Mutations in a nanobody designed against a nuclear transport factor 2 family protein

Target, a nuclear transport factor 2 family protein from the Terrabacteria group: MTPKELFDRQMEYLQAKAVDPLIDNNYNEDAELISLVGDPFVVKGSAALKTHFRNYLAQTGDFQEIVLTKVVETEDTFAVEAQVTLNQNGQIIQIGVYDAFHLQNGKIARHFTGIK

Starting nanobody, numbered sequentially: QVQLVESGGGSAQPGGSLRLSCAVSGSISDIYLAGWFRQAPGKQRELVARITVSDGVTNYADSVKGRFTISRDNGWNTVYLQSNSLKPEDSAVYYCNVGGRNSEYLIFRSYWGQGTQVTVSS

Co-folded model of the target and the binder:
């Protein structure tokens, strides 16, 4: 699976808020998410990632639109800058995000995320 | 342009069933997911059921698990919600929703139908 193909599946699962398949199918069991949102933190392993994404997706509201503004793809990496439009209880929120995915053995080994 | 038209709403008695349909037309080859939402008077719109296009993974609101089933036809021309064991609290306007890729850079946009009323008598 190419990094782009994995990214497309990632977006599909995120839009559907399908946390279990998101983590089980896209992340290595020992994968790390490294967040620079607020105080930096690291989430490691499938169980912790599922908890993290359940909490995250409970707070995001509904995705309305996602536009990629920058894309970098290599043999084992996919990185984007994007504008995300969310609908949170009728309020429209626009944020800029960065995400980079480093793959090992066809799954995410490290996921870097931040807010622009 | 994508258009969504819901049908199959109406009145039911408690314990009854309704099958909602959503006809999807327009340029829809890049749909990622489809779903049903509902909104009762004075309440916020809430997710009822969602299904991914690629692998059929479903997600249901806790309040409808085991009673409602989302499905679709092979061509994604129609999305269904089979609503069984209906309760008065299921009364709401039900909206069909699809989302998908529009272009290489517009990788997600959400589209909504006009809604269909479901009324379950008390």
């Amino acid at each position: 699976m190419t990094p782009k193909e994995l990214f497309d599946r990632q977006m599909e699962y995120l839009q559907a808020k399908a946390v279990d398949p998101l983590i089980d199918n896209n992340y290595n069991e020992d994968a790390e998410l490294i967040s620079l949102v607020g105080d930096p933190f690291v989430v490691k392993g499938s169980a912790a990632l599922k908890t993290h994404f359940r909490n995250y997706l409970a707070q995001t509201g509904d995705f309305q639109e996602i536009v990629l503004t920058k894309v970098v793809e290599t043999e084992d990496t996919f990185a984007v800058e994007a504008q995300v439009t969310l609908n949170q209880n009728g309020q429209i929120i626009q944020i800029g995000v960065y995400d980079a995915f480093h793959l090992q053995n066809g799954k995410i080994a490290r996921h870097f995320t931040g807010i622009k | 342009q994508v258009q969504l038209v819901e049908s199959g709403g109406g009145s039911a008695q408690p314990g009854g069933s309704l099958r909602l349909s959503c006809a999807v037309s327009g340029s829809i080859s890049d749909i990622y997911l489809a779903g049903w939402f509902r909104q009762a008077p004075g309440k916020q719109r809430e997710l009822v059921a969602r299904i991914t296009v690629s692998d059929g993974v479903t997600n249901y609101a806790d309040s409808v698990k085991g009673r409602f089933t989302i499905s679709r036809d092979n061509g994604w021309n129609t999305v269904y919600l089979q609503s069984n064991s209906l309760k008065p609290e299921d009364s709401a306007v039900y909206y069909c929703n699809v989302g998908g890729r529009n272009s290489e850079y517009l990788i997600f946009r959400s589209y909504w139908g006009q809604g269909t009323q479901v009324t379950v008598s008390s």

All structures here are models, and every effect on binding is predicted from them rather than measured.

The first mutant carries L106D and S110R in CDR3. L106 rests against target E65, and S110 pairs backbone to backbone with target Q64. The mutant scores below the starting parent. R110 adds a hydrogen bond to the target F63 backbone, but D106 sits beside E65, where like charges probably repel.

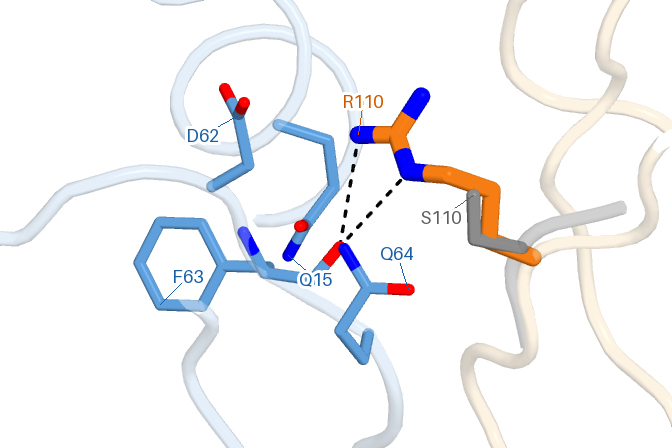
S110R near target F63 and Q64, with the old side chain gray, the new one orange and target residues blue. Dashes in these pictures mark polar contacts in a single prediction; the description keeps to bonds found in a majority of the models.

E104D and S110P alter a CDR3 glutamate that grazes target L68 and the serine paired with target Q64. The calculation strongly disfavors them. D104 makes no steady contact, and P110 loses the backbone bond, probably because proline has no amide hydrogen to donate.

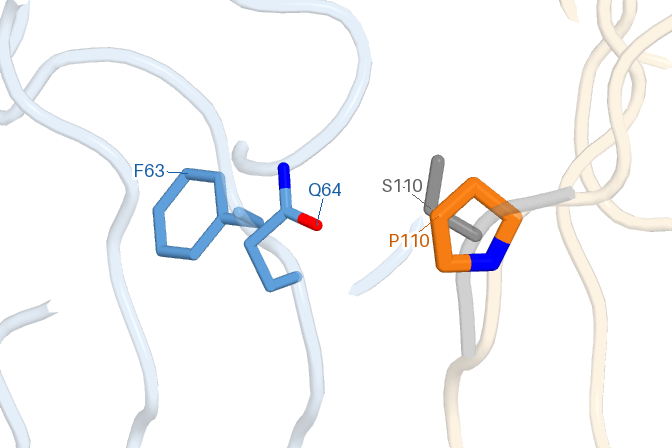
S110P beside target F63 and Q64.

Y32F in CDR1 accompanies Y105S and I107M in CDR3. Y32 touches target E12, Y105 pairs with target L68, and I107 lies against target F7, M11, I66 and L68. Predicted binding is much weaker. No reliable complex emerges, so disruption of the hydrophobic contacts is only a possible cause.

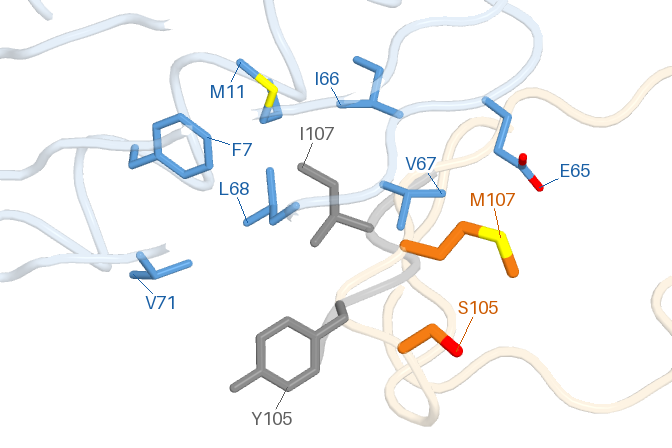
I107M and Y105S near target F7, M11, I66 and L68.

The next mutant combines I31V in CDR1 with F108Y and S110N. I31 has no steady contact, F108 meets target Q15, F63, Q64 and I66, and S110 meets Q64. It scores below the parent. The nanobody shifts, with Y108 hydrogen bonding to target D8 and N110 to Q15. Bonds lost from nanobody R50 and S54 may outweigh these gains.

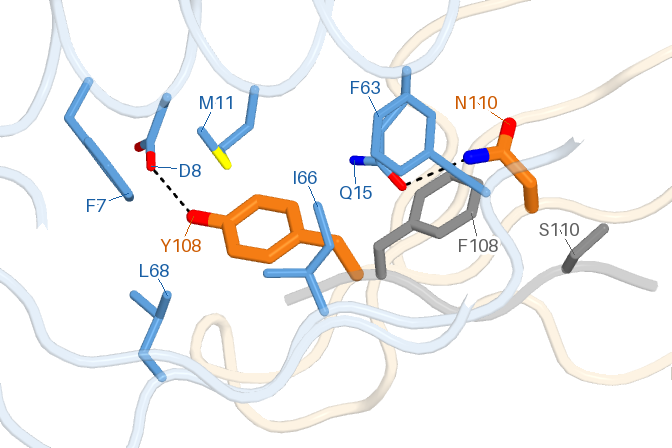
F108Y and S110N among target D8, M11, Q15 and I66.

N59Y replaces a CDR2 residue that brushes target A16 and K17, while R101K and R109S replace CDR3 arginines forming salt bridges with target D8 and E65. The set is expected to hurt greatly. The binding mode becomes uncertain; serine cannot keep the E65 bridge, but the cause is unresolved.

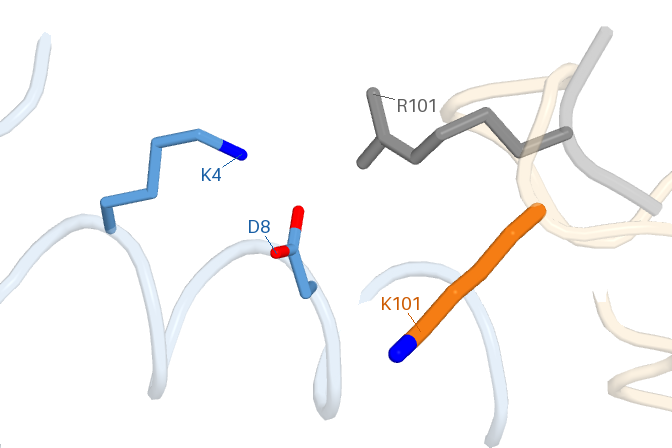
R101K, overlaid on the parent's pose, near target K4 and D8.

E104P and S110N again change the CDR3 residues next to target L68 and Q64. The result falls far below the parent. N110 gains hydrogen bonds to target Q15 and the F63 backbone, but nanobody S54 loses its backbone bond to target E12. Proline at 104, which has no steady contact, may constrain the loop unfavorably.

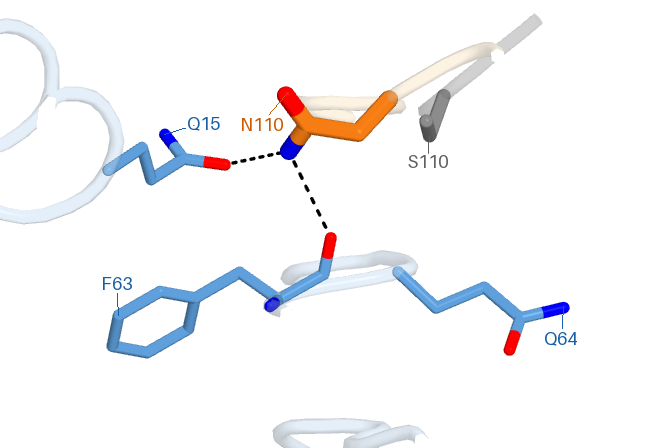
S110N with target Q15, F63 and Q64.

R50L removes a CDR2 arginine bonded to the target Q15 backbone, and R109Y removes the one paired with target E65. Together they are predicted to destabilize the complex severely. The nanobody moves, bringing L50 against target Y13 and P21. Y109 still touches E65 but offers no charge, a plausible cost.

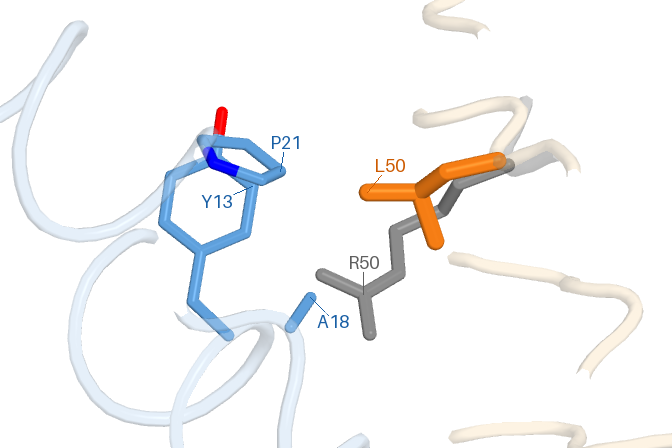
R50L near target Y13 and P21, with the old nanobody overlaid on the new pose.

S54Y changes the CDR2 serine that hydrogen bonds to target E12, and Y105L the tyrosine against target L68. The calculation heavily disfavors this pair. In a shifted pose, Y54 only skims target M1 and E12, and L105 has no steady partner. Either lost attachment could be responsible.

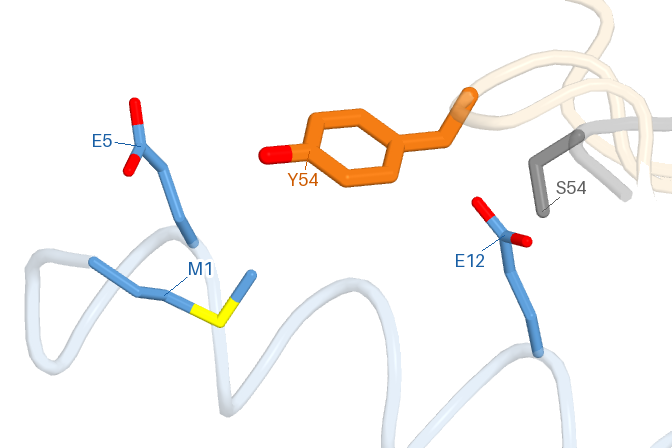
S54Y near target M1, E5 and E12.

Y32S, L33Y and S54T all face a target helix, where Y32 and S54 contact E12 and L33 contacts Q15 and A16. Much weaker binding is predicted. The new residues keep those contacts, and S32 adds a bond to Q15. Nanobody R50, Y105 and S110 each lose an interaction, but the size of the drop is unexplained.

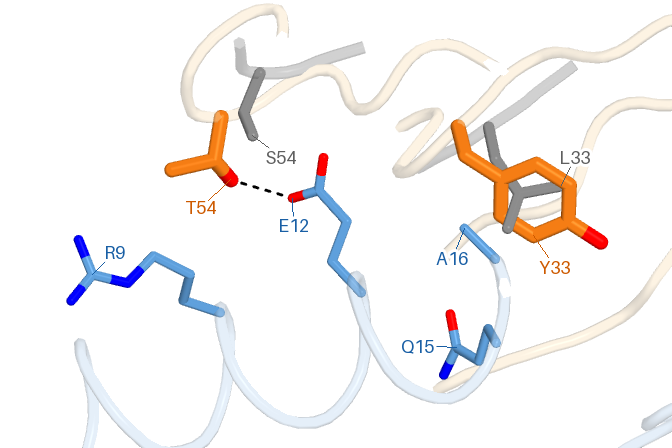
L33Y and S54T along target R9, E12, Q15 and A16.

V53I enlarges a CDR2 residue at the fringe of target E12, and F108Y adds a hydroxyl to the ring near target F63 and I66. This mutant scores far above the parent and replaces it. Y108 now lies against target M11, I66 and L68, and nanobody Y32 bonds to target Q15. I53 remains peripheral, so the reseated ring is the likelier contributor, although F108Y scored poorly alongside I31V and S110N.

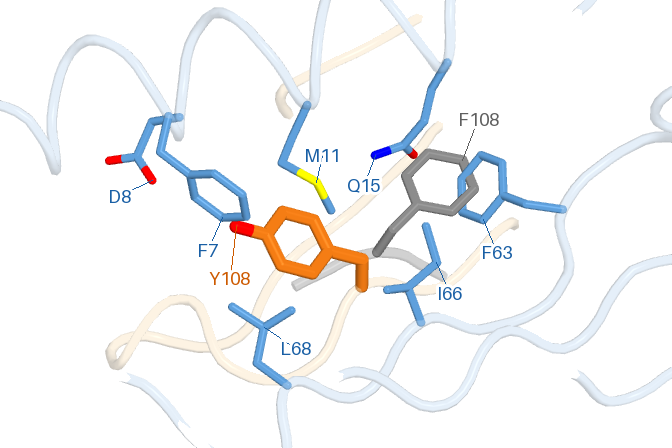
F108Y among target M11, Q15, I66 and L68.

S54R replaces the serine bonded to target E12, and G99H adds a CDR3 side chain where glycine scarcely reaches target F63. The pair is expected to help and is carried forward. R54 forms a salt bridge with E12 and touches target R9, while H99 bonds to target Q15 and meets F63. Both plausibly contribute, one by complementing an acid and the other by filling space.

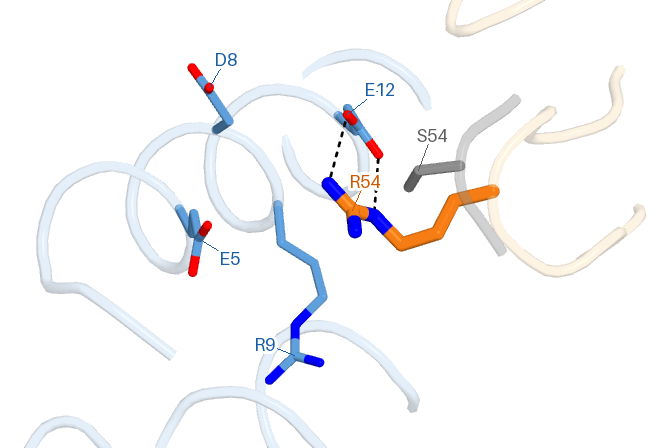
S54R near target R9 and E12.

Y32F, R50L and T52V remove polar groups from CDR1 and CDR2. Y32 bonds to target Q15, R50 now bonds to the target A16 backbone, and T52 grazes A16. Tighter binding is predicted, making this the new parent. F32 and V52 lie against target E12, L50 covers A16, and nanobody N59 gains bonds to the backbone of target A16 and K17. Closer nonpolar packing may explain the gain, and R50L is evidently tolerated in this setting, with R109 intact.

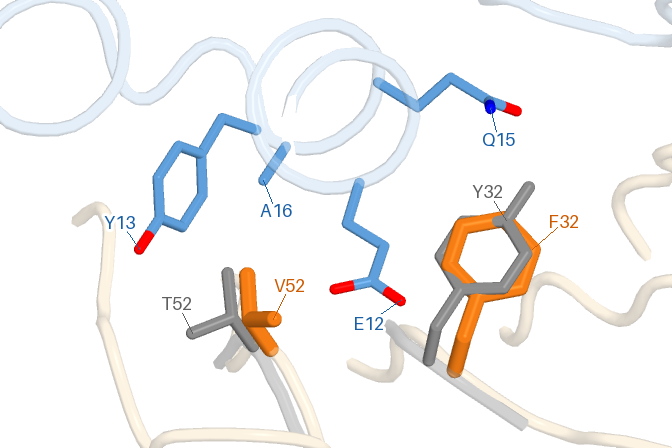
Y32F and T52V beside target E12, Q15 and A16.

R54S, H99A and Y105E replace residues that engage target E12, Q15 and D8, respectively. The mutant scores far below the parent. S54 keeps a hydrogen bond without the salt bridge, A99 hardly reaches Q15, and E105 has no steady contact. Weakening all these attachments together probably explains the result.

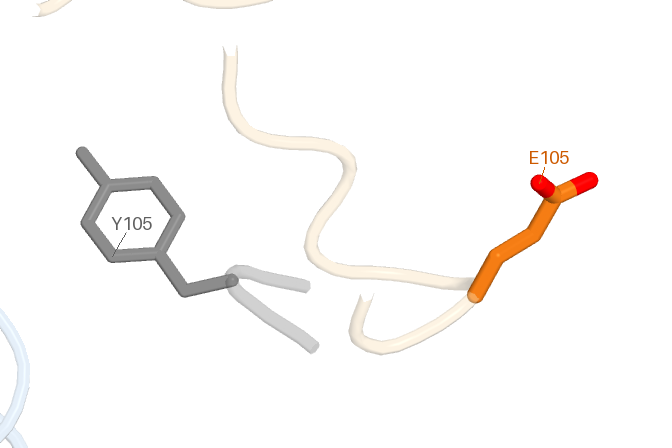
Y105E, with the old nanobody overlaid on the new pose and no target residue close enough to draw.

Y108F and S110N alter the CDR3 residues paired with target I66 and Q64. They are disfavored by the calculation. F108 keeps the tyrosine's contacts and N110 adds a bond to the target F63 backbone, so the local changes explain little. Elsewhere, nanobody Y105 leaves target D8 and framework W112 leaves target D62.

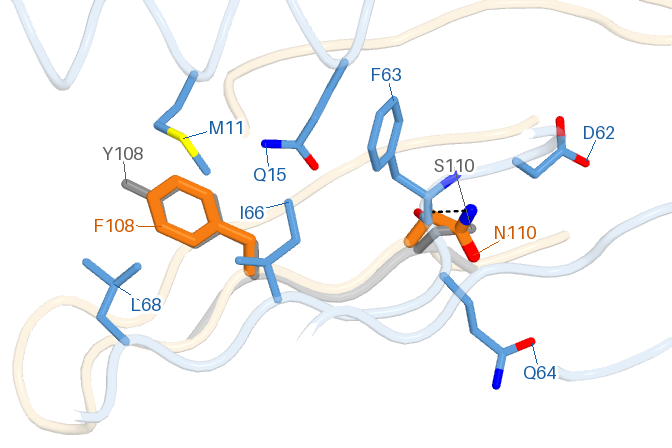
Y108F and S110N near target M11, F63, Q64 and I66.

F32Y restores the hydroxyl on the ring against target E12 and Q15, and L50Y enlarges the residue over target A16. Predicted binding is essentially unchanged, and the parent is retained. Y32 regains its Q15 bond and Y50 still covers A16, but contacts lost from Y105, Y108 and W112 of the nanobody may offset any benefit.

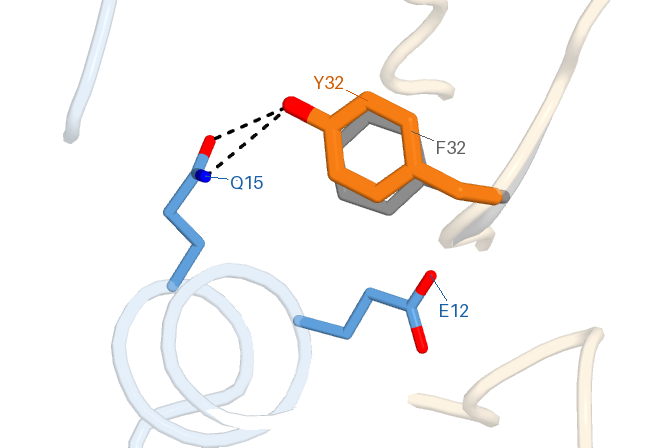
F32Y beside target E12 and Q15.

F32L and Y108F change the aromatic residues facing target E12 and Q15 in CDR1, and target M11, Q15, I66 and L68 in CDR3. The mutant is predicted to bind more weakly. L32 makes only glancing contact, probably a loss of packing, while F108 keeps its neighbors. Both mutants carrying Y108F score lower, hinting that the hydroxyl matters.

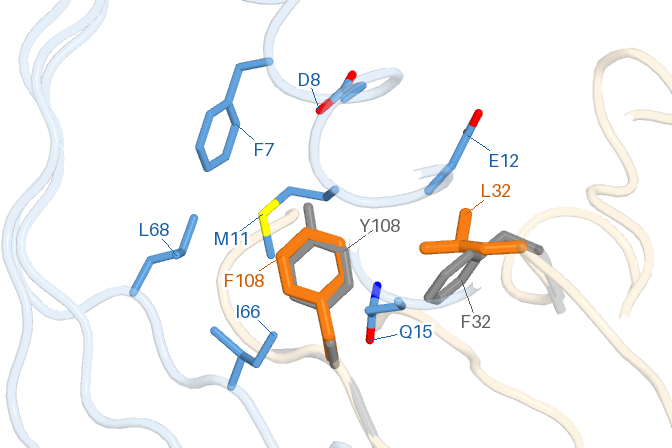
Y108F and F32L near target M11, E12, Q15 and I66.

N59W replaces the asparagine bonded to the backbone of target A16 and K17, and Y105D the tyrosine against target D8. Substantial destabilization is predicted. W59 loses the hydrogen bonds and D105 finds no steady partner. The bulky ring probably cannot reproduce asparagine's geometry, and aspartate is a poor match for D8.

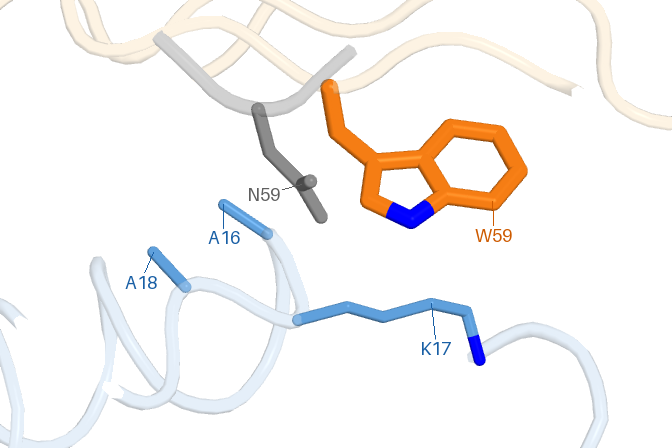
N59W beside target A16, K17 and A18.

R101L removes a CDR3 salt bridge, now with target E12, and S110K lengthens the residue against target Q64. The combination is expected to hurt. L101 has no steady contact. K110 forms a salt bridge with target D62, but framework R45 and W112 lose their contacts with that residue, so lysine appears merely to displace existing partners.

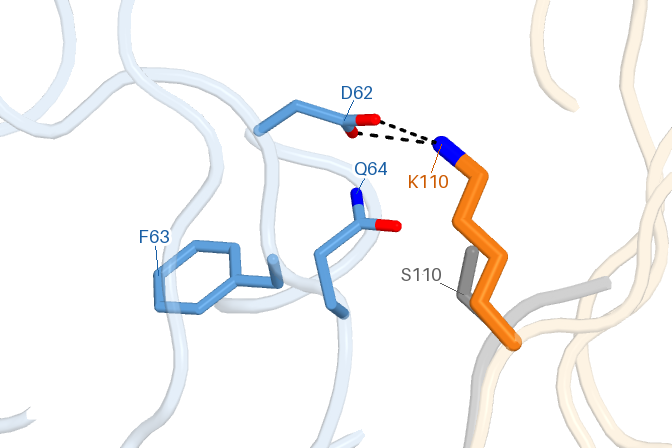
S110K with target D62, F63 and Q64.

The best design carries Y32F, R50L, T52V, V53I, S54R, G99H and F108Y. It scores far above the start and has a confidently modelled interface.

Its sequence is: QVQLVESGGGSAQPGGSLRLSCAVSGSISDIFLAGWFRQAPGKQRELVALIVIRDGVTNYADSVKGRFTISRDNGWNTVYLQSNSLKPEDSAVYYCNVHGRNSEYLIYRSYWGQGTQVTVSS

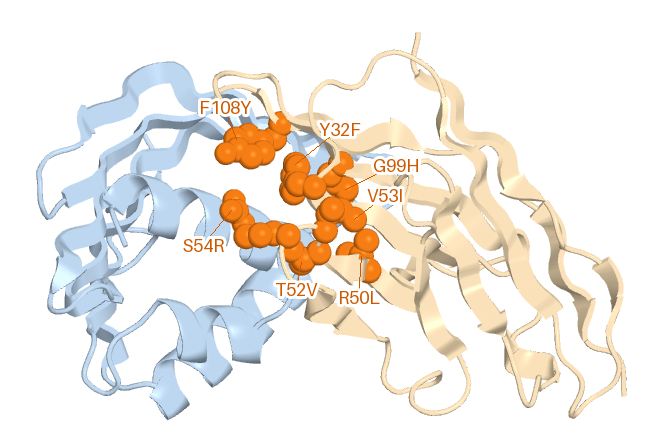
The whole complex, with the target pale blue, the nanobody pale orange and side chains that differ from the start as orange spheres.

The predictions favor a binder that engages both a helix and a strand edge of this target. Nanobody residues 106, 108 and 110 pair through their backbones with target L68, I66 and Q64, while Y108 covers the hydrophobic patch around target M11. Along the helix, the calculation favors an aromatic ring at nanobody position 32, nonpolar packing at 50 and 52, and hydrogen bonds from H99 to target Q15 and from N59 to the target A16 and K17 backbone. The target's acids are best met by arginines: R54 and R101 for E12, R109 for E65 and R45 for D62.

The predictions argue against acidic residues at nanobody positions 105 and 106, proline in the paired stretch and bulky rings at 59. Every mutant that replaces Y105 or S110 scores lower, even when it gains hydrogen bonds. Because no mutation is tested alone, these preferences are inferences from combinations.